Side-chain changes in a minibinder against bacterial phospholipase D

A helical phenylalanine, flanked by a loop tyrosine, marked the centre of the site on bacterial phospholipase D addressed by this 65-residue minibinder. All structures and binding effects here, however plausible, were computed rather than measured.

Target sequence: MKFCLSALIVCFWLFYPGAIQAYDIGLHDTPVSVYFSPRGGAQQAIVDAIGQAKKTLYVQAYSFTSAPIAKALVDASRRGVKVEALLDKSQRKATYTGATFLKNEGIPVWIDDKHAIAHNKVMIIDGVIVVTGSFNFTKAAEEKNAENLLIIRDPGLAKLYMDNWDRHREHSEEY

Starting binder sequence: MKRRPPSEFKSKEAAMDYYEKDYRPLWKEEQRANGKDPNDETAFNLAWLKFLEESDEYFAEQAAQ

Predicted starting complex, target first:
């Protein structure tokens, strides 16, 4: 059974809008910082990036318990930065989580319960900075675990991540 | 009076209930003794978050045994 190449081309054209497509992006002269845990300074780099926030900060995370990062988010919110967080359903199931902290500090929290695991570790800052990698926003991710973290300054990439954040927020429940 | 560690409780929920209900007054006394604001709610919430992380770690280790 061989799939005809012509049939494959036709199927691809019929499903091109909203079909399977990678988001290809060129990074030319794009500032990128890379950190590796343990004790590579990723936690402080995240704190510093939050400290630079002027307008907006969107968090998409699996877990969140780092006190330095939490303080930076609260300080940004108090400066008038629009801070919102989108968290995994595990943060709703337990009575006490990082979601509890954020809500108590007046930071809007949304729970994405439409997936097996919402496993992102992402921040999008001012529509230009993307924080991403394996680094959960926890003390263990800085001090104990093998992690990677990228901080990328690219408006095009930030828009792609922001569109994805918005899409998942649309099916999420407020905490 | 010394903060009790998570290992003294039967669950994460019991540890966190203790922290919010029983430890908060002692935390405030410690702040006063150190010349800090006992009514700084964000300072308390950050200390609470550290205890939450400690509790999560302890009870996850117990579940793995």
């Amino acid at each position: 059974m061989k799939f005809c190449l012509s049939a494959l081309i036709v199927c691809f054209w019929l499903f091109y809008p909203g079909a399977i497509q990678a988001y290809d992006i060129g990074l030319h002269d794009t500032p990128v910082s890379v950190y590796f845990s343990p004790r590579g300074g990723a936690q402080q780099a995240i704190v510093d990036a939050i400290g630079q926030a002027k307008k907006t900060l969107y968090v998409q995370a699996y877990s969140f318990t780092s006190a330095p990062i939490a303080k930076a988010l609260v300080d940004a919110s108090r400066r008038g930065v629009k801070v919102e967080a989108l968290l995994d359903k595990s943060q709703r199931k337990a009575t006490y989580t990082g979601a509890t902290f954020l809500k108590n500090e007046g930071i809007p929290v949304w729970i994405d319960d439409k997936h097996a695991i919402a496993h992102n570790k992402v921040m999008i800052i001012d529509g230009v900075i993307v924080v991403t990698g394996s680094f959960n926003f926890t003390k263990a991710a800085e001090e104990k675990n093998a992690e990677n973290l990228l901080i990328i300054r690219d408006p095009g990439l930030a828009k792609l991540y922001m569109d994805n954040w918005d899409r998942h927020r649309e099916h999420s429940e407020e905490y | 009076m010394k903060r009790r560690p998570p290992s003294e409780f039967k669950s994460k929920e019991a540890a966190m209930d203790y922290y919010e209900k029983d430890y908060r007054p002692l935390w405030k006394e410690e702040q006063r003794a150190n010349g800090k604001d006992p009514n700084d709610e964000t300072a308390f919430n950050l200390a609470w978050l550290k205890f939450l992380e400690e509790s999560d770690e302890y009870f996850a280790e117990q579940a793995a045994q």

Below, residues numbered up to 61 belong to the binder, and higher ones to the target. Initially, the binder's second helix laid N45, L46, W48 and L49 against target F101, with T42, E53 and E57 making polar contacts on either side. Its first helix met target Y96. Each mutant was built on, and compared with, the best design so far, called the baseline.

The L46V/E57K mutant was predicted to bind far more weakly than the baseline. No reliable bound structure emerged. L46 had rested on target A70, K71 and F101, which the shorter valine may have struggled to reach, while lysine replaced the acidic partner of K144 with a like charge.

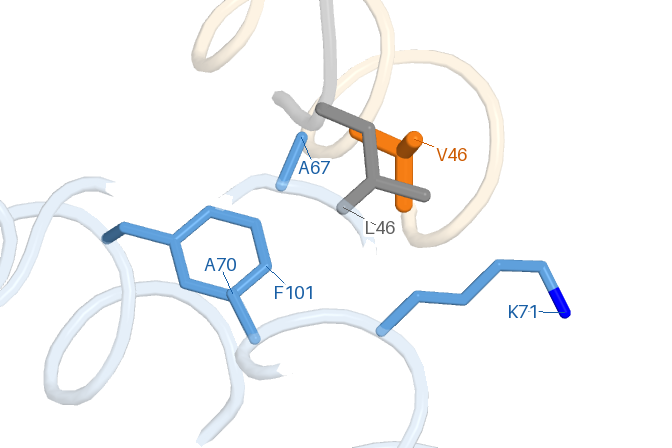
L46V beside target A67, A70, K71 and F101, with the old side chain gray, the new one orange and target residues blue. In every panel, a dashed line is a polar contact in that particular model; the description keeps to bonds found in a majority of the models.

With N45E/E53R, predicted affinity fell sharply. Again the binder could not be placed with confidence. N45 had hydrogen-bonded to target E105, and E53 to T65 and the K139 backbone. Both changes plausibly introduced repulsion, with glutamate facing E105 and arginine facing K139.

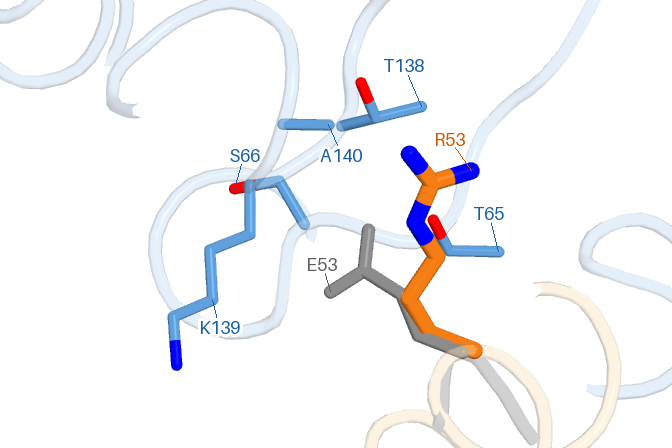
E53R, laid onto the earlier design's pose, near target T65, T138 and K139.

The effect of E13D/L52F was to reduce modelled binding. Position 13 remained marginal. F52 kept the leucine's contacts with target Y96 and T97 and added T65 and G98, but K12 lost its hydrogen bond to the Y96 backbone and L46 left A70. The ring may have displaced its neighbours.

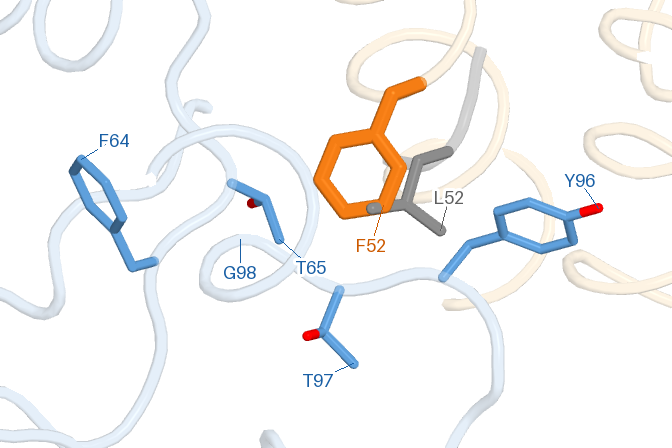
L52F among target T65, Y96, T97 and G98.

For T42Y/D56N, the prediction was a severely impaired binder. The small T42 hydroxyl had bonded to target R78 and E105. Tyrosine lay against both and V74, but bonded to D75 instead, while position 56 still only grazed T65. Losing the threonine's close polar fit, with shifts along the helix, may have outweighed the added surface.

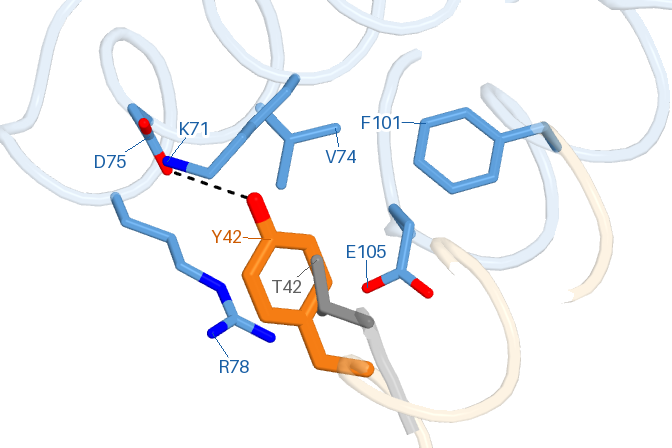
T42Y near target V74, D75, R78 and E105.

The W48V/K50D mutant was expected to bind more strongly, and became the baseline. Valine retained only Y96 of the tryptophan's target partners, Y96, T100 and F101. Position 50 exchanged contact with A67 for a salt bridge to K139, and E53 gained T138 and the A140 backbone, although K12 and D17 lost their bonds to Y96. Less bulk may have let the helix settle, but neither change was tested alone.

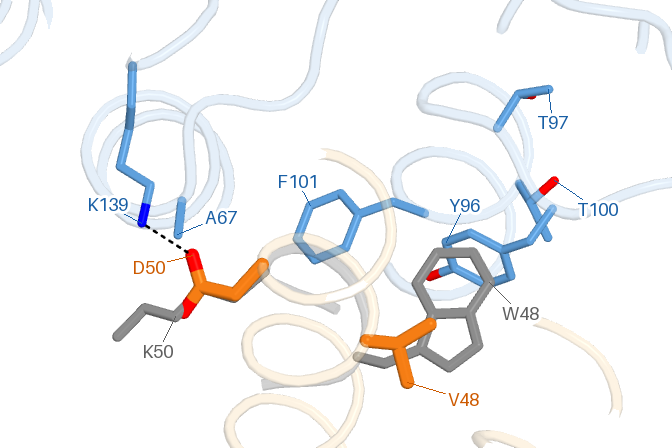
W48V and K50D with target A67, Y96, T100, F101 and K139.

Under D50E/E57Q, computed affinity held steady, and the baseline stayed. E50 touched target A67 instead of pairing with K139, and Q57 replaced the salt bridge to K144 with a hydrogen bond. Neither ion pair seemed essential, perhaps because surface charges are already well solvated.

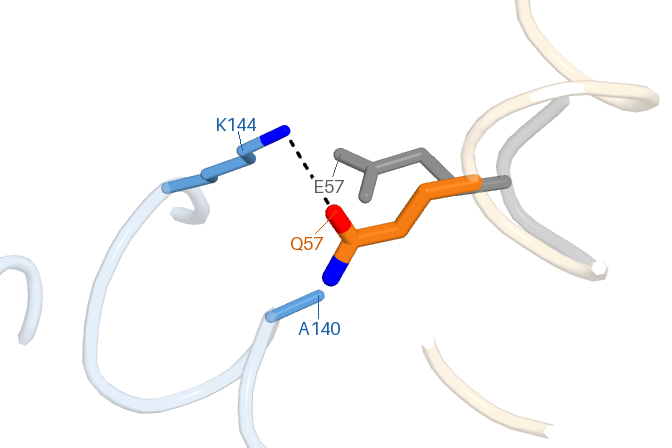
E57Q beside target A140 and K144.

E13I/E41Q/E53W/D56E greatly reduced predicted binding. I13 loosened contact with target T95, and positions 41 and 56 stayed peripheral. Tryptophan at 53 merely leaned on K139, giving up the glutamate's hydrogen bonds to T65 and the backbone of K139 and A140. That loss seemed the likeliest cause, since an indole cannot accept such bonds as a carboxylate does.

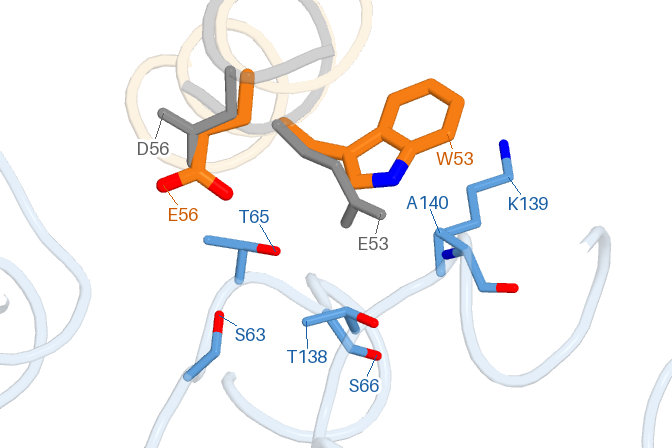
E53W and D56E near target T65, T138, K139 and A140.

N45S/L46Q/L52A/D56E was computed to be a much poorer binder. It yielded no dependable complex. N45 and L46 had covered target F101, and L52 had met T65, Y96 and T97. Making one leucine polar and truncating the other probably removed too much nonpolar surface, though the individual costs were unresolved.

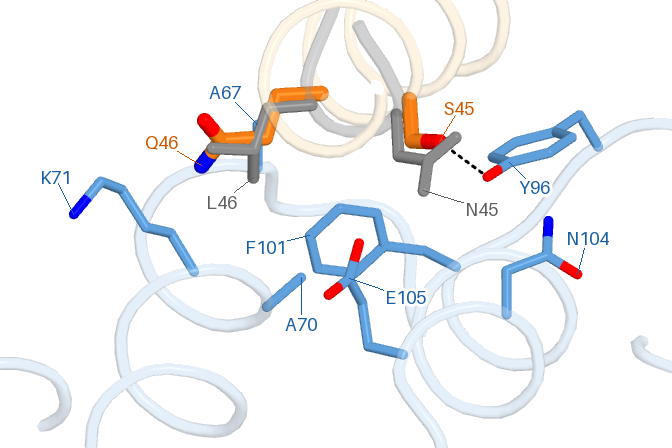
L46Q and N45S around target A70, K71, F101 and E105.

The E13D/E20A/D50K/E53D mutant was predicted to bind on par with the baseline, and was not kept. D13 bonded to the target T95 backbone, A20 withdrew from Y96, and K50 traded the K139 salt bridge for A67. D53 lost T138 and A140 but preserved the bonds to T65 and the K139 backbone, suggesting that a shorter acid could serve.

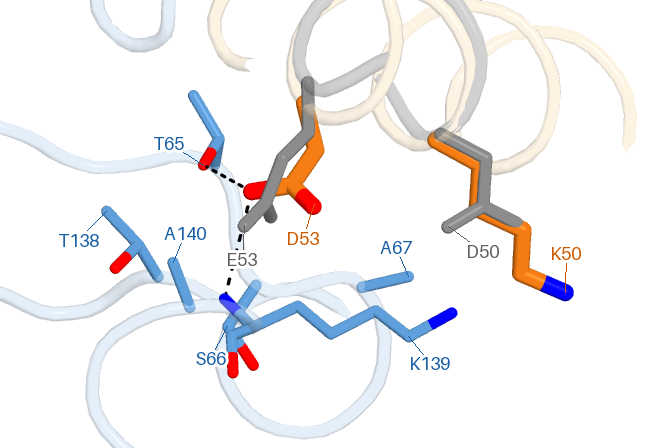
E53D and D50K with target T65, A67, K139 and A140.

With N45S/L46F/V48N/E57S, modelled affinity fell. S45 and N48 kept their predecessors' contacts, while S57 lost target K144. F46 retained K71 and F101 but moved from A67 and A70 towards E105, and T42 lost its hydrogen bonds to R78 and E105. These polar losses may have mattered, but no single change could be blamed.

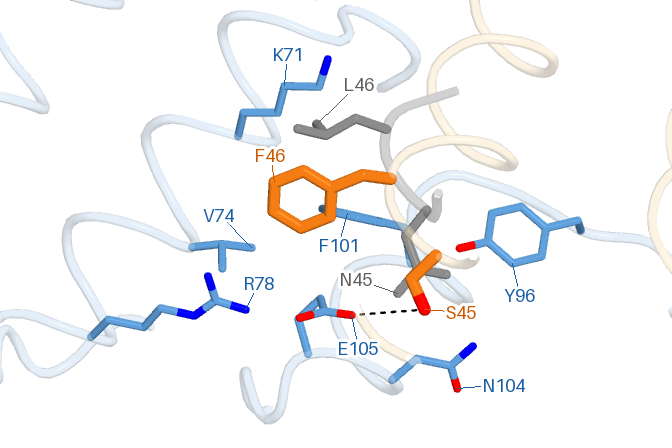
L46F and N45S near target K71, R78, F101 and E105.

E13D/N34K/D50E/E57Q improved predicted binding and was carried forward. E50 and Q57 again met target A67 and K144. Because that pair had been neutral alone, the gain pointed to E13D, N34K or their combination with it. The contacts offered no explanation, as D13 touched T95 just as glutamate had and position 34 stayed off the target.

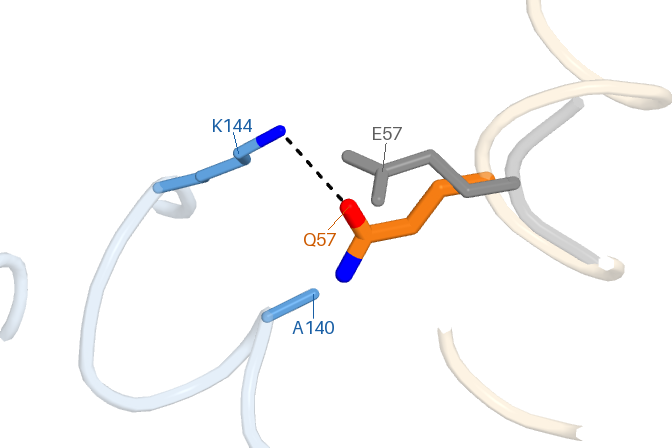
E57Q with target A140 and K144.

For M16L/L49Q, the modelling indicated an impaired binder. L16 preserved contact with target Y96. Q49 stayed on F101 but shifted from T65 to A67 and A70, which L46 vacated, and E53 lost its bond to T65. An amide was probably a poor match for this nonpolar patch.

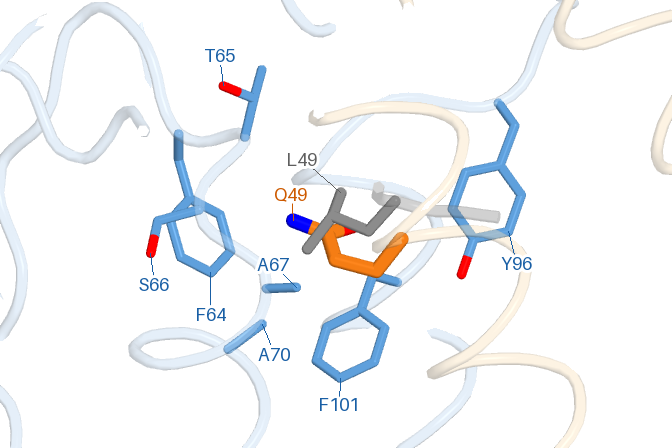
L49Q among target T65, A67, A70 and F101.

The D13E/L49I mutant was expected to bind about as well as the baseline, which was retained. E13 added a salt bridge to target K93. I49 shifted onto A67 and A70 much as glutamine had, again replacing L46 there. Its tolerance suggested that this patch accepted a hydrocarbon side chain of leucine's size.

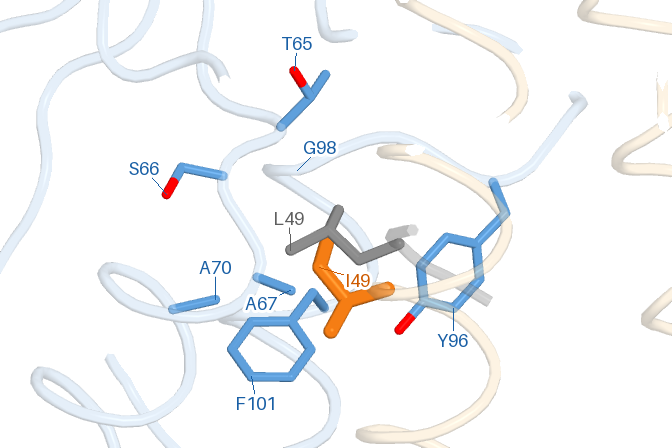
L49I among target T65, A67, A70 and F101.

With E20D/L46Y, predicted affinity rose, and both changes entered the baseline. D20 drew back from target Y96, while Y46 exchanged A67 and A70 for E105 and kept K71 and F101. D13 gained a salt bridge to K93 and N45 a hydrogen bond to Y96, although T42 lost its bond to R78. Phenylalanine had made the same contacts in a poorer mutant, so the hydroxyl may have suited this charged rim, or the accompanying changes made the difference.

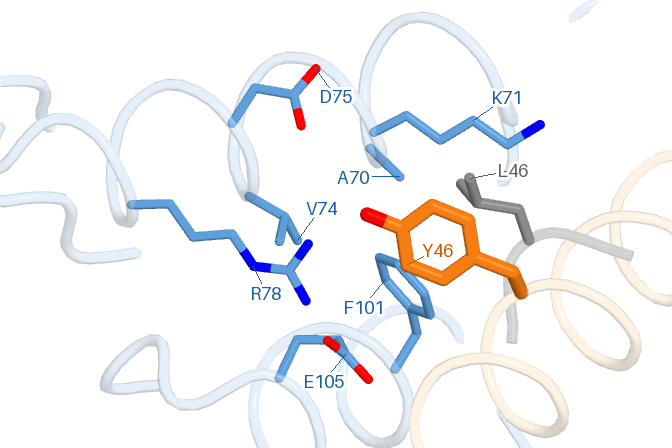
L46Y near target K71, R78, F101 and E105.

The computed effect of D13G/L49A was a large loss of binding. Glycine gave up the salt bridge to target K93 and the hydrogen bond to T95. L49 had by then spanned A67, A70, K71 and F101, whereas alanine reached only F101, presumably leaving a gap in the centre of the interface.

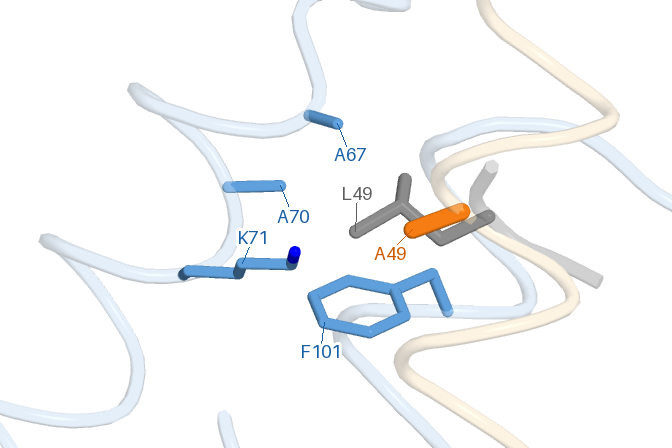
L49A facing target A67, A70, K71 and F101.

D13Q/L49F/E53N/E61S was predicted to be a far weaker binder. Q13 bonded to the target K93 backbone without the salt bridge, N53 lost the bond to the A67 backbone, and S61 lost the salt bridge to K144. F49 spread onto F64, T65, S66 and Y96, yet T42 and Y46 parted from E105. Crowding and the removal of acids facing lysines may both have contributed.

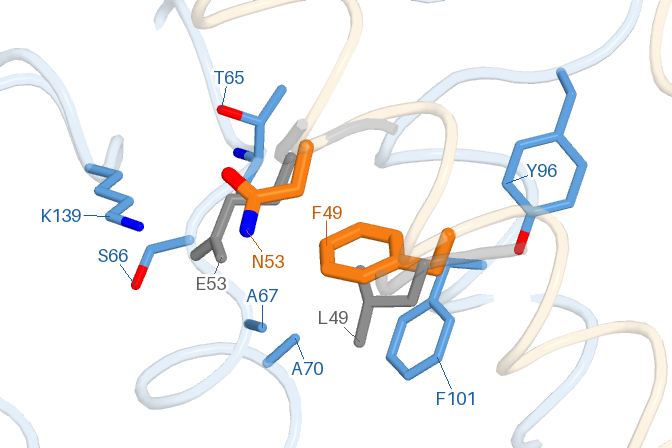
L49F and E53N with target T65, A67, Y96, F101 and K139.

The best design was therefore the E20D/L46Y mutant, which differed from the start by E13D/E20D/N34K/L46Y/W48V/K50E/E57Q. It was predicted to bind far better than the start, with a confidently modelled interface.

Final binder sequence: MKRRPPSEFKSKDAAMDYYDKDYRPLWKEEQRAKGKDPNDETAFNYAVLEFLEESDQYFAEQAAQ

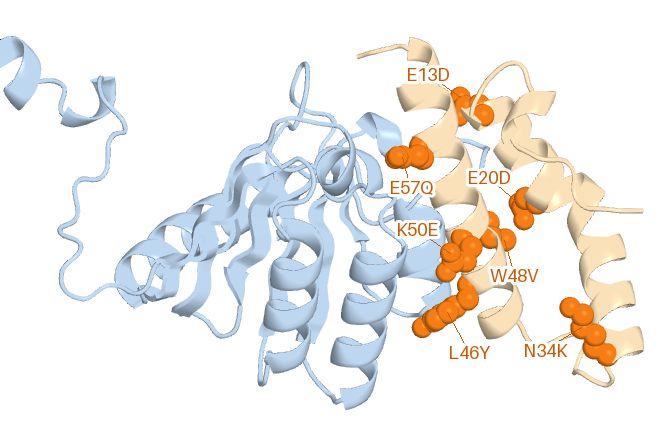
The final complex, with the target pale blue, the binder pale orange and side chains differing from the start as orange spheres.

Overall, the predictions favored a moderately sized nonpolar centre with polar edges, although changes were always tested in groups. Binder position 49 suited leucine or isoleucine against target A67, A70 and F101, rather than alanine, glutamine or phenylalanine. Position 46 suited tyrosine or leucine over K71 and F101, valine sufficed at 48 beside Y96, and leucine was preferred at 52 against T65 and T97. Extra bulk and additional contacts did not reliably help.

At the edges, the predictions favored the small hydrogen-bonding T42 and N45 facing target E105, an acid at 53 near K139, and acids at 13 and 61 opposite K93 and K144. Position 50 tolerated either charge, and 57 accepted glutamate or glutamine. The features to avoid were those seen in the poorest mutants: hollowing out the nonpolar centre, a bulky ring at 42, loss of the carboxylate at 53, and like charges facing E105, K139 or K144.